# Minibinder substitutions against a Micromonospora CBM2 domain-containing protein

The target is a CBM2 domain-containing protein from Micromonospora.

Target sequence: MLTASYRLQSADADSIQAELVVRNGTGGPIEWQLDLAFSAEVTGLRASSGPGVSVSIKGGGRYLLSGSKPLAAGVTQTVQLRVSRTGGGDYPLGCVLNGSPCGTG

Starting binder: SKNLYKIGGVPFENFSKDDLENLYSEISEHVKEGKEEGLSAREIMDILLKKLEKYYKDFSKEQRTEFMIMAMIVLKENGLPFAFNNQ

Structure prediction before any mutation:
């Protein structure tokens, strides 16, 4: 199963640092896209990852993250997130990974 | 006018205002019913996903994504956070 987790590392009044972990538990390589929805008080998101990641701004605190290349079976990709904001909570309100809800145990 | 409608501070661009209001109301009803029955956030989401597949087969990929995000927002509004929130 393809999964994602979001681990808060630190949070200030105007910024969030978090670690996003994408794990490919499927039997083969997979391209992944992650739709993250924060409140509209989030004003920016930057993402970095050694294997590469891109961010598309959808507006109103919504961001589409894509791995730059397919994630091999059994492999984990760690993405560092830096989120700018004027308010709102420290966690996304919504999370959809390759068309499926993500994030809960 | 109302070309862009927001729920929980999140814009939903792939539905008309009327359709969005109807979906929000329907999702809210199911979340409240599930909460009263003692269901978990995951159990309620699974019910909503079954309805998505059964009754909204014609939704685009973007509409399905927005349905799920809306469901997560409504769950949080009812004290049942789904995405990345701990007990």
């Amino acid at each position: 199963m393809l999964t994602a987790s979001y681990r808060l590392q630190s949070a200030d009044a105007d910024s969030i640092q978090a670690e996003l972990v994408v794990r490919n538990g499927t039997g083969g390589p997979i391209e992944w896209q992650l739709d993250l929805a924060f409140s509209a008080e989030v004003t920016g998101l930057r993402a970095s990852s050694g294997p590469g990641v891109s961010v598309s701004i959808k507006g109103g605190g919504r961001y589409l993250l894509s791995g730059s290349k397919p994630l091999a079976a059994g492999v984990t990709q760690t993405v560092q997130l830096r989120v700018s904001r004027t308010g709102g909570g420290d966690y996304p309100l919504g999370c959809v990974l390759n068309g499926s809800p993500c994030g809960t145990g | 006018s109302k070309n862009l409608y927001k729920i929980g501070g999140v814009p939903f661009e792939n539905f008309s205002k009327d359709d969005l209001e109807n979906l929000y109301s329907e999702i809210s009803e199911h979340v409240k019913e599930g909460k009263e029955e003692g269901l978990s956030a995951r159990e309620i989401m699974d019910i909503l996903l079954k309805k998505l597949e059964k009754y909204y087969k014609d939704f685009s990929k973007e509409q399905r994504t927005e349905f799920m995000i809306m469901a997560m927002i409504v769950l949080k509004e009812n004290g049942l956070p789904f995405a990345f929130n701990n007990q």

All structures and outcomes here are computational predictions, assessed at the interface rather than measured.

## Met45Gln/Glu62Tyr/Phe84Ile

The binder's Met45 (helix 2) rests on target Pro101, and its Glu62 (helix 3) grazes target Lys58. Its loop residue Phe84 sits among target Ala4, Ser5, Tyr6, Pro92, Cys95 and Gly103.

The variant is predicted to bind far worse, so the starting binder remains the best design so far. Gln45 and Tyr62 keep their partners. Ile84 gains a backbone hydrogen bond to target Tyr6 but covers less surface, and binder Gly9 loses its bond to target Ala40. Removing the ring may be responsible, though that change is not isolated.

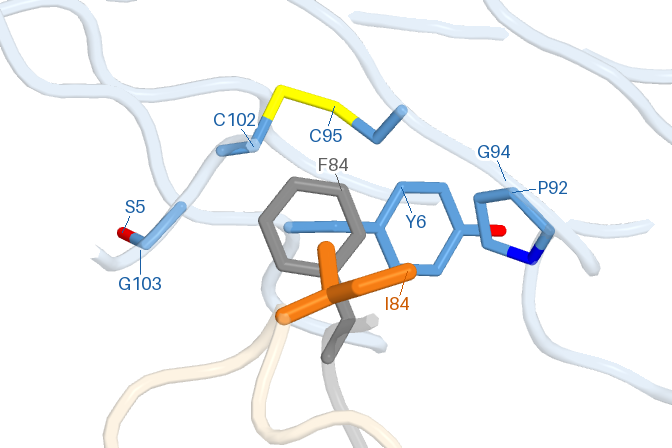
Phe84Ile near target Tyr6, Pro92 and Cys95, with the old side chain gray, the new one orange and target residues blue. Only one of the repeated predictions is pictured each time, with dashes for its possible hydrogen bonds; a bond that most other predictions lack is treated as absent in the text.

## Thr65Ile/Ile69Phe/Lys76Arg

Along binder helix 3, Thr65 meets target Asp35 and Val96, Ile69 meets target Ala37, Arg62 and Gly94, and Lys76 meets target Leu93.

The combination is predicted to be neutral and is dropped. Ile65 keeps the same neighbors, Phe69 additionally reaches target Asp35, Cys95 and Val96, and Arg76 makes only glancing contact. Position 69 apparently has room for a larger hydrophobic group.

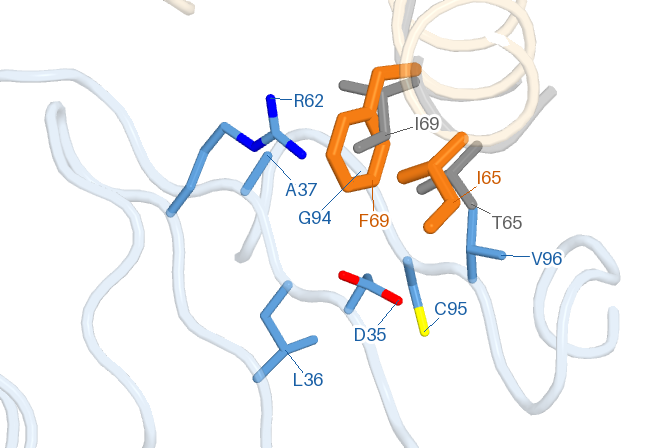
Ile69Phe/Thr65Ile against target Asp35, Ala37, Arg62 and Val96.

## Phe82Asn

Phe82, in a binder loop, lies against target Pro101 and Thr104. The substitution is expected to hurt and is discarded. Asn82 makes no lasting contact, probably because a short amide cannot replace an aromatic face against proline.

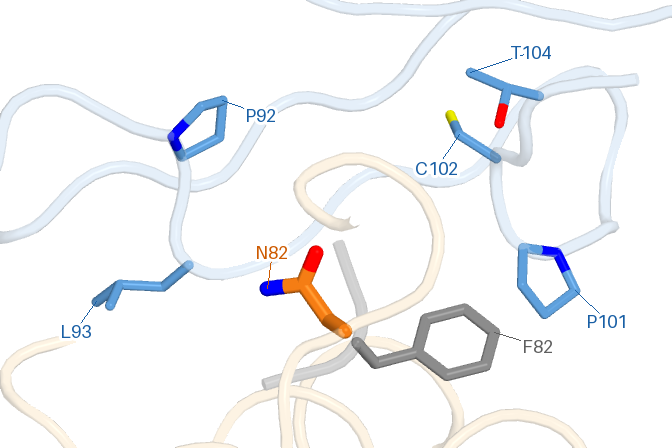
Phe82Asn near target Pro101 and Thr104.

## Met72His

From binder helix 3, Met72 covers target Gly94, Cys95 and Pro101. Histidine is inferior by the score and is not kept. Contact with target Cys95 disappears, although binder Arg42 now reaches target Thr104. The rigid, polar ring may fit this surface less well than flexible methionine.

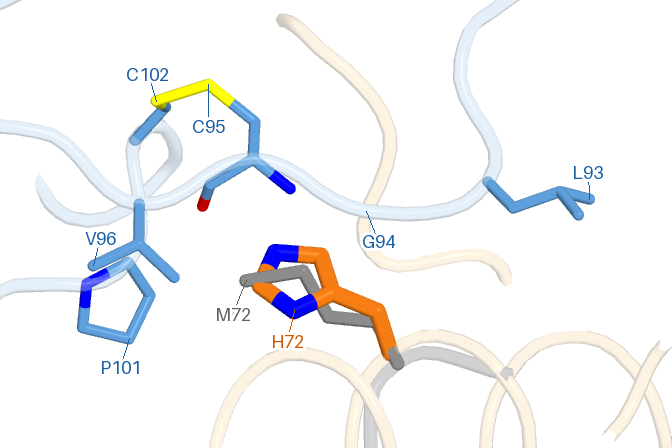
Met72His over target Gly94, Cys95 and Pro101.

## Val10Ser/Pro11Phe/Glu62Phe

On binder strand 2, Val10 touches target Arg62 and Pro11 touches target Gly60. Binder Glu62 skims target Lys58.

Predicted binding is about the same, and the substitutions are dropped. Phe11 spreads over target Ala37 and Gly60 through Arg62, and its backbone hydrogen-bonds to that arginine. Ser10 makes only faint contact, Phe62 has no stable partner, and binder Gly9 loses its bond to target Ala40, so gains and losses may cancel.

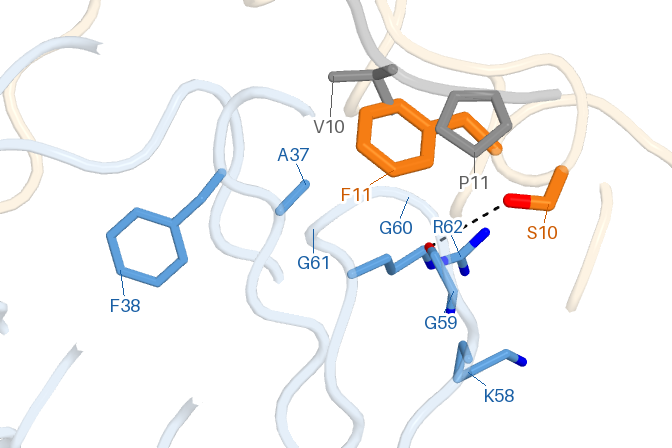
Pro11Phe/Val10Ser beside target Ala37, Gly60 and Arg62.

## Lys61Asp

Lys61, in binder helix 3, hydrogen-bonds to target Gln33. Reversing its charge is predicted to be neutral and is not adopted. Asp61 has no consistent partner, suggesting that the bond contributes little.

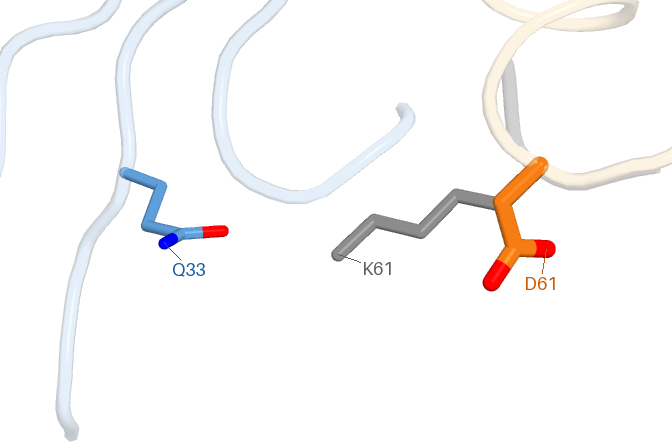
Lys61Asp near target Gln33.

## Met72Asn/Phe82Leu/Phe84Leu

Binder Met72 and Phe82 share target Pro101, while binder Phe84 occupies the patch around target Tyr6 and Cys95. The variant is far inferior by the score and is discarded. No reliable binding pose emerges, so contacts cannot show which substitution matters.

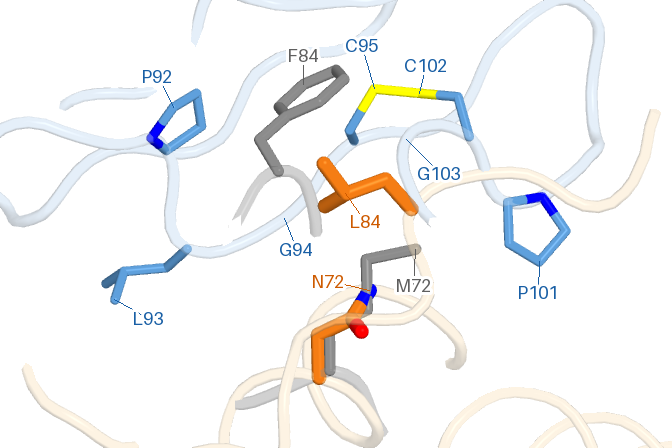
Phe84Leu/Met72Asn, overlaid on the earlier pose, near target Pro92, Cys95 and Pro101.

## Asn85Asp

Asn85, in the binder's terminal loop, has no persistent target contact. Aspartate is expected to make no difference and is not kept. It also finds no partner, which probably explains why the charge is tolerated.

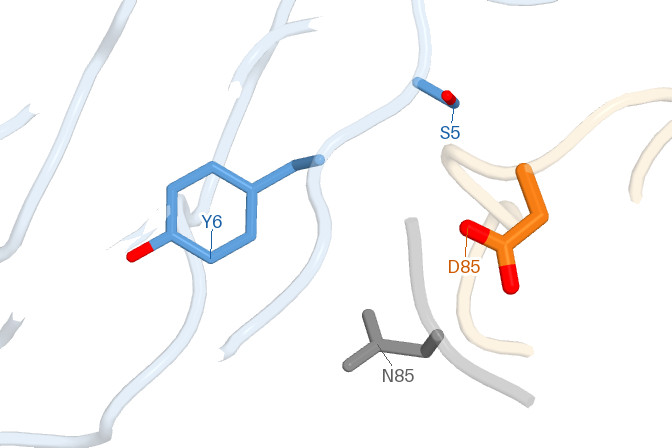
Asn85Asp near target Ser5 and Tyr6, with the old binder overlaid on the new pose.

## Gly8Phe/Leu49Phe/Met72Ser

The binder's loop residue Gly8 brushes target Leu93, its Leu49 (helix 2) touches target Pro101, and its Met72 covers target Gly94, Cys95 and Pro101.

The variant is comparable by the score and is not adopted. Both phenylalanines keep the previous contacts, and Ser72 hydrogen-bonds to the backbone of target Leu93. Binder Ile69 gains target Cys95 and Val96, while binder Glu66 loses its salt bridge to target Arg62. The new bond and packing may compensate for the missing methionine.

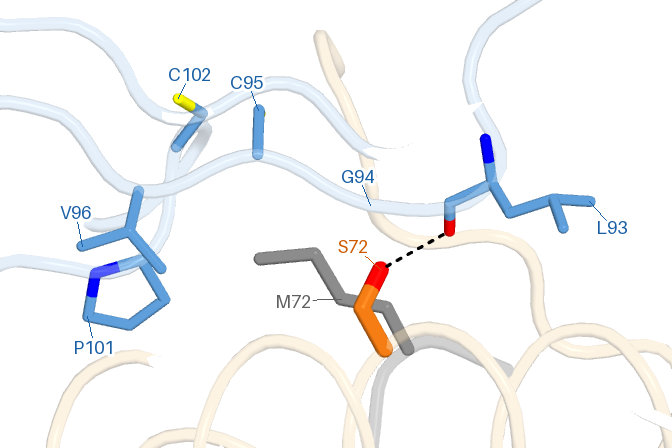
Met72Ser near target Leu93, Gly94 and Pro101.

## Met72Asn

Here binder Met72, over target Gly94, Cys95 and Pro101, is replaced alone. Asparagine is predicted to impair binding severely and is discarded. The complex cannot be modelled with confidence. The amide may sacrifice nonpolar packing without the compensation seen in the serine variant, and it could suffice to explain the Met72Asn/Phe82Leu/Phe84Leu result.

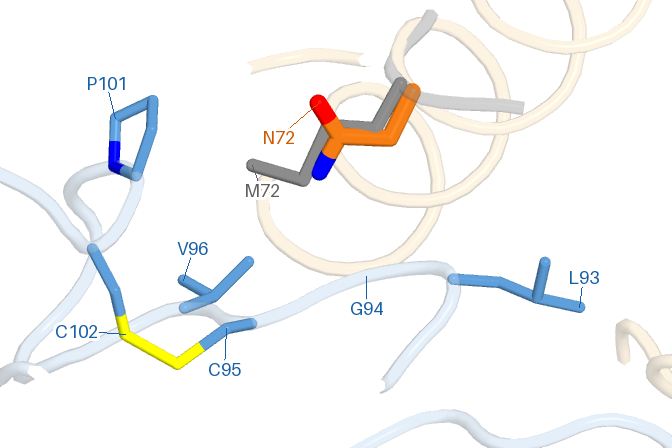
Met72Asn near target Gly94, Cys95 and Pro101.

## Ile69Asn

Binder Ile69 sits against target Ala37, Arg62 and Gly94. The variant is predicted to bind far worse and is dropped. Its placement is uncertain, but burying a polar amide against these target strands is probably costly.

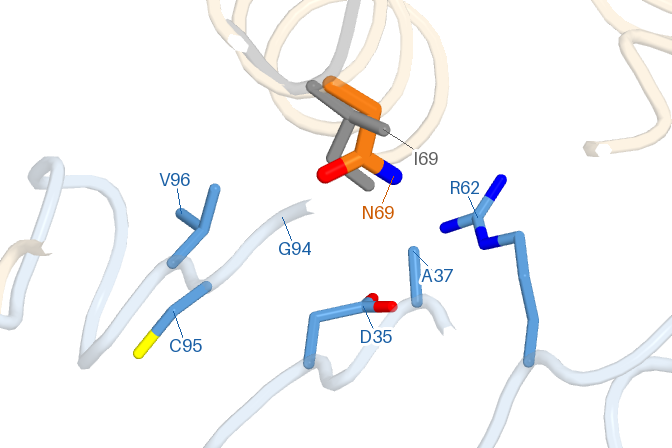
Ile69Asn, overlaid on the earlier pose, near target Ala37, Arg62 and Gly94.

## Met68Arg

Met68, in binder helix 3, contacts target Val96, Gly99, Ser100 and Pro101. Arginine is expected to hurt greatly and is not kept. No dependable pose results, possibly because a long, charged side chain suits the nonpolar valine and proline poorly.

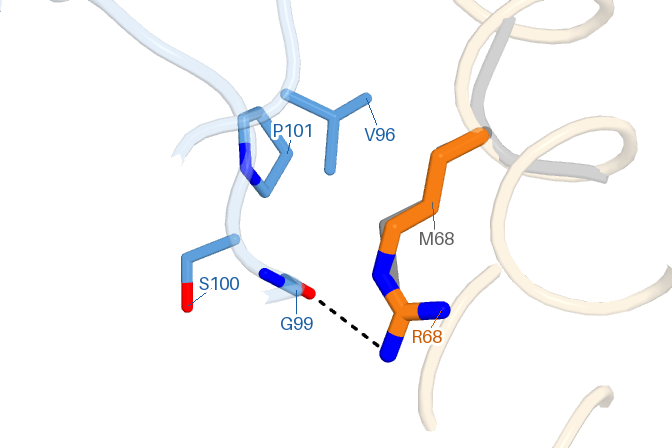
Met68Arg near target Val96, Gly99 and Pro101.

## Ile69Arg

This substitution puts a positive charge where binder Ile69 meets target Ala37, Arg62 and Gly94. It is predicted to be strongly deleterious and is discarded. The binder cannot be placed reliably. Charge burial or repulsion from target Arg62 is plausible, and the asparagine and phenylalanine variants also fit a need for hydrophobicity here.

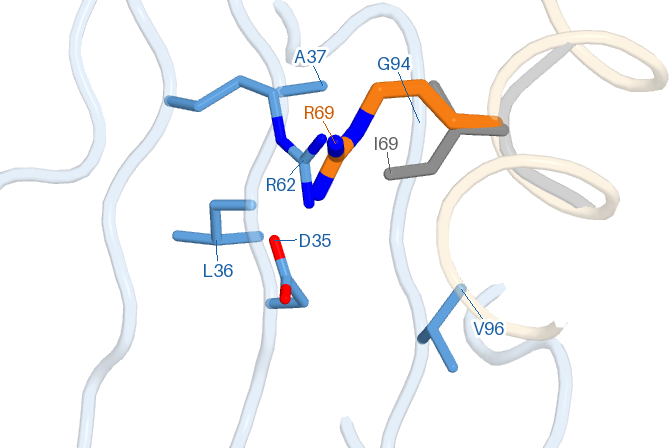
Ile69Arg, overlaid on the earlier pose, near target Asp35, Ala37 and Arg62.

## Val10Trp/Pro11Thr/Phe84Leu

Binder Val10 and Pro11 touch target Arg62 and Gly60, respectively, and binder Phe84 lies by target Tyr6, Pro92 and Cys95.

The variant is far inferior by the score and is dropped. There is no trustworthy pose to explain why. Every variant replacing Phe84 fares badly, hinting that the ring matters, but each carries other substitutions too.

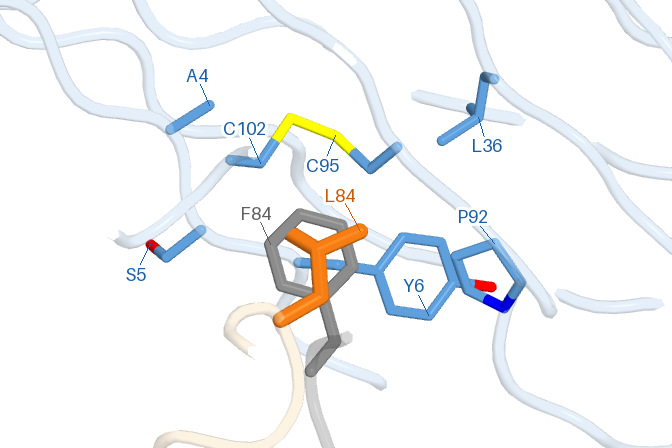
Phe84Leu near target Tyr6, Pro92 and Cys95.

## Ala83Leu

Between the binder's Phe82 and Phe84, loop residue Ala83 lightly touches target Pro92, Leu93, Gly94 and Cys102.

Leucine is predicted to improve binding, and this variant becomes the best design so far. Leu83 settles against target Gly94 and Cys95, and binder Val10 gains contact with target Leu93. The longer hydrophobic side chain probably fills space that alanine leaves open.

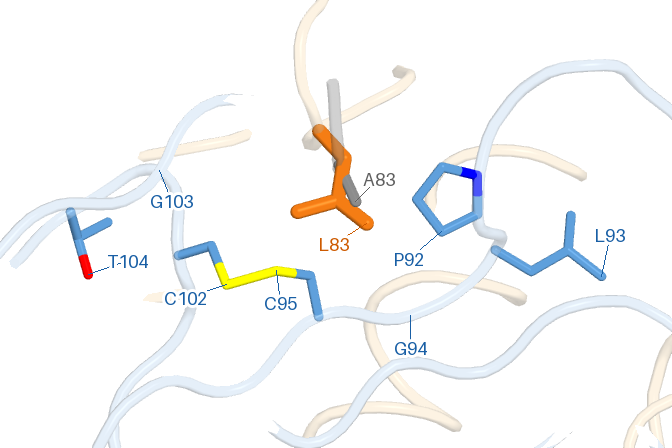
Ala83Leu near target Gly94, Cys95 and Cys102.

## Val10Glu/Pro11Tyr/Arg42Tyr

In the Leu83 binder, Val10 contacts target Leu93, Pro11 contacts target Gly60, and Arg42 (helix 2) contacts target Thr104.

The variant is predicted to bind worse and is not kept. Tyr11 hydrogen-bonds to target Phe38 and Arg62, and Tyr42 retains its neighbor, but Glu10 only grazes target Gly60. Binder Gly9 and Lys61 also lose their hydrogen bonds. Losses around positions 9 and 10 may outweigh the gains at 11.

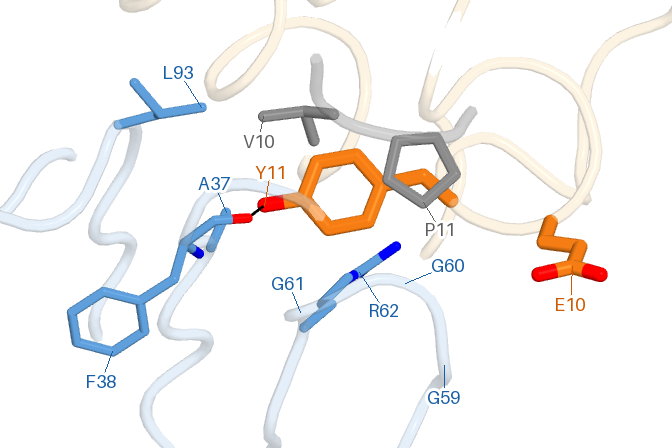
Pro11Tyr/Val10Glu near target Phe38, Arg62 and Leu93.

## Lys76Arg

In the best design so far, binder Lys76 only just reaches target Leu93. Arginine is predicted to be neutral and is not adopted. It rests on that leucine and hydrogen-bonds to the backbone of target Pro92, added contacts that do not explain the unchanged outcome.

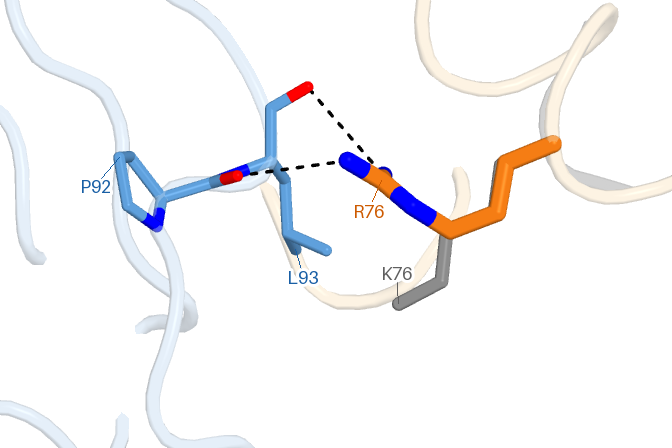
Lys76Arg beside target Pro92 and Leu93.

## Pro11Val/Met68Ile/Glu77Lys

Binder Pro11 touches target Gly60, and binder Met68 spans target Val96 and Gly99 through Pro101. Glu77, in binder helix 3, has no stable target contact.

The combination is predicted to be beneficial and is carried forward. Val11 keeps its neighbor and adds a backbone hydrogen bond to target Arg62, plausibly through the amide hydrogen that proline lacks. Ile68 covers just target Val96 and Pro101, perhaps making room for binder Arg64, which now hydrogen-bonds to the backbone of target Gly99. Lys77 has no steady partner. Binder Lys61 loses its bond, and binder Leu83 shifts from target Gly94 and Cys95 to target Gly105. No single substitution can be credited.

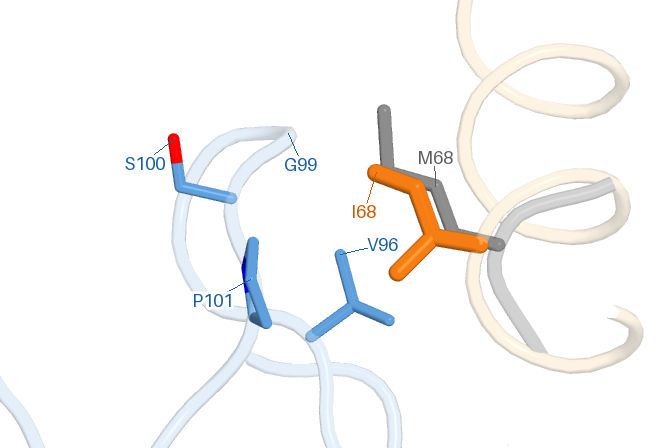
Met68Ile near target Val96, Gly99 and Pro101.

## Pro11Val/Met68Ile/Glu77Lys/Ala83Leu

The best design overall combines these substitutions and is predicted to bind far better than the starting binder, with a confidently modelled interface.

Final sequence: SKNLYKIGGVVFENFSKDDLENLYSEISEHVKEGKEEGLSAREIMDILLKKLEKYYKDFSKEQRTEFIIMAMIVLKKNGLPFLFNNQ

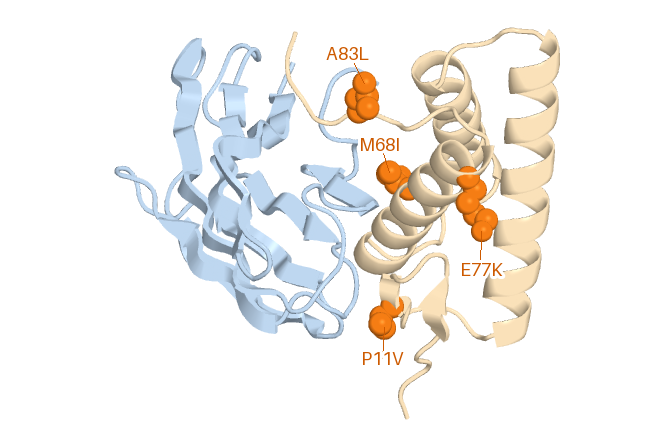
The final complex, with the target pale blue, the binder pale orange and substituted side chains as orange spheres.

## What this target wants from a binder

The predictions favor a hydrophobic helix face, with binder Ile68, Ile69 and Met72 covering target Ala37, Gly94, Val96 and Pro101. Binder Met45 and Leu49 also meet that proline. In the binder's terminal loop, they favor phenylalanine at 82, leucine over alanine at 83 and, less certainly, an aromatic ring at 84 against target Pro92 through Cys95.

Polar contacts border this packing. Backbone hydrogen bonds join binder Gly9, Val11, Leu83 and Phe84 to target Ala40, Arg62, Gly105 and Tyr6, respectively. Binder Arg64 bonds to target Gly99, and binder Glu66 pairs with target Arg62. Binder positions 61, 76 and 85 tolerate the substitutions tried.

The predictions argue against arginine at binder positions 68 and 69, asparagine at 69, 72 and 82, and histidine at 72. Serine at 72 is tolerated in one combination, but methionine remains the better-supported choice.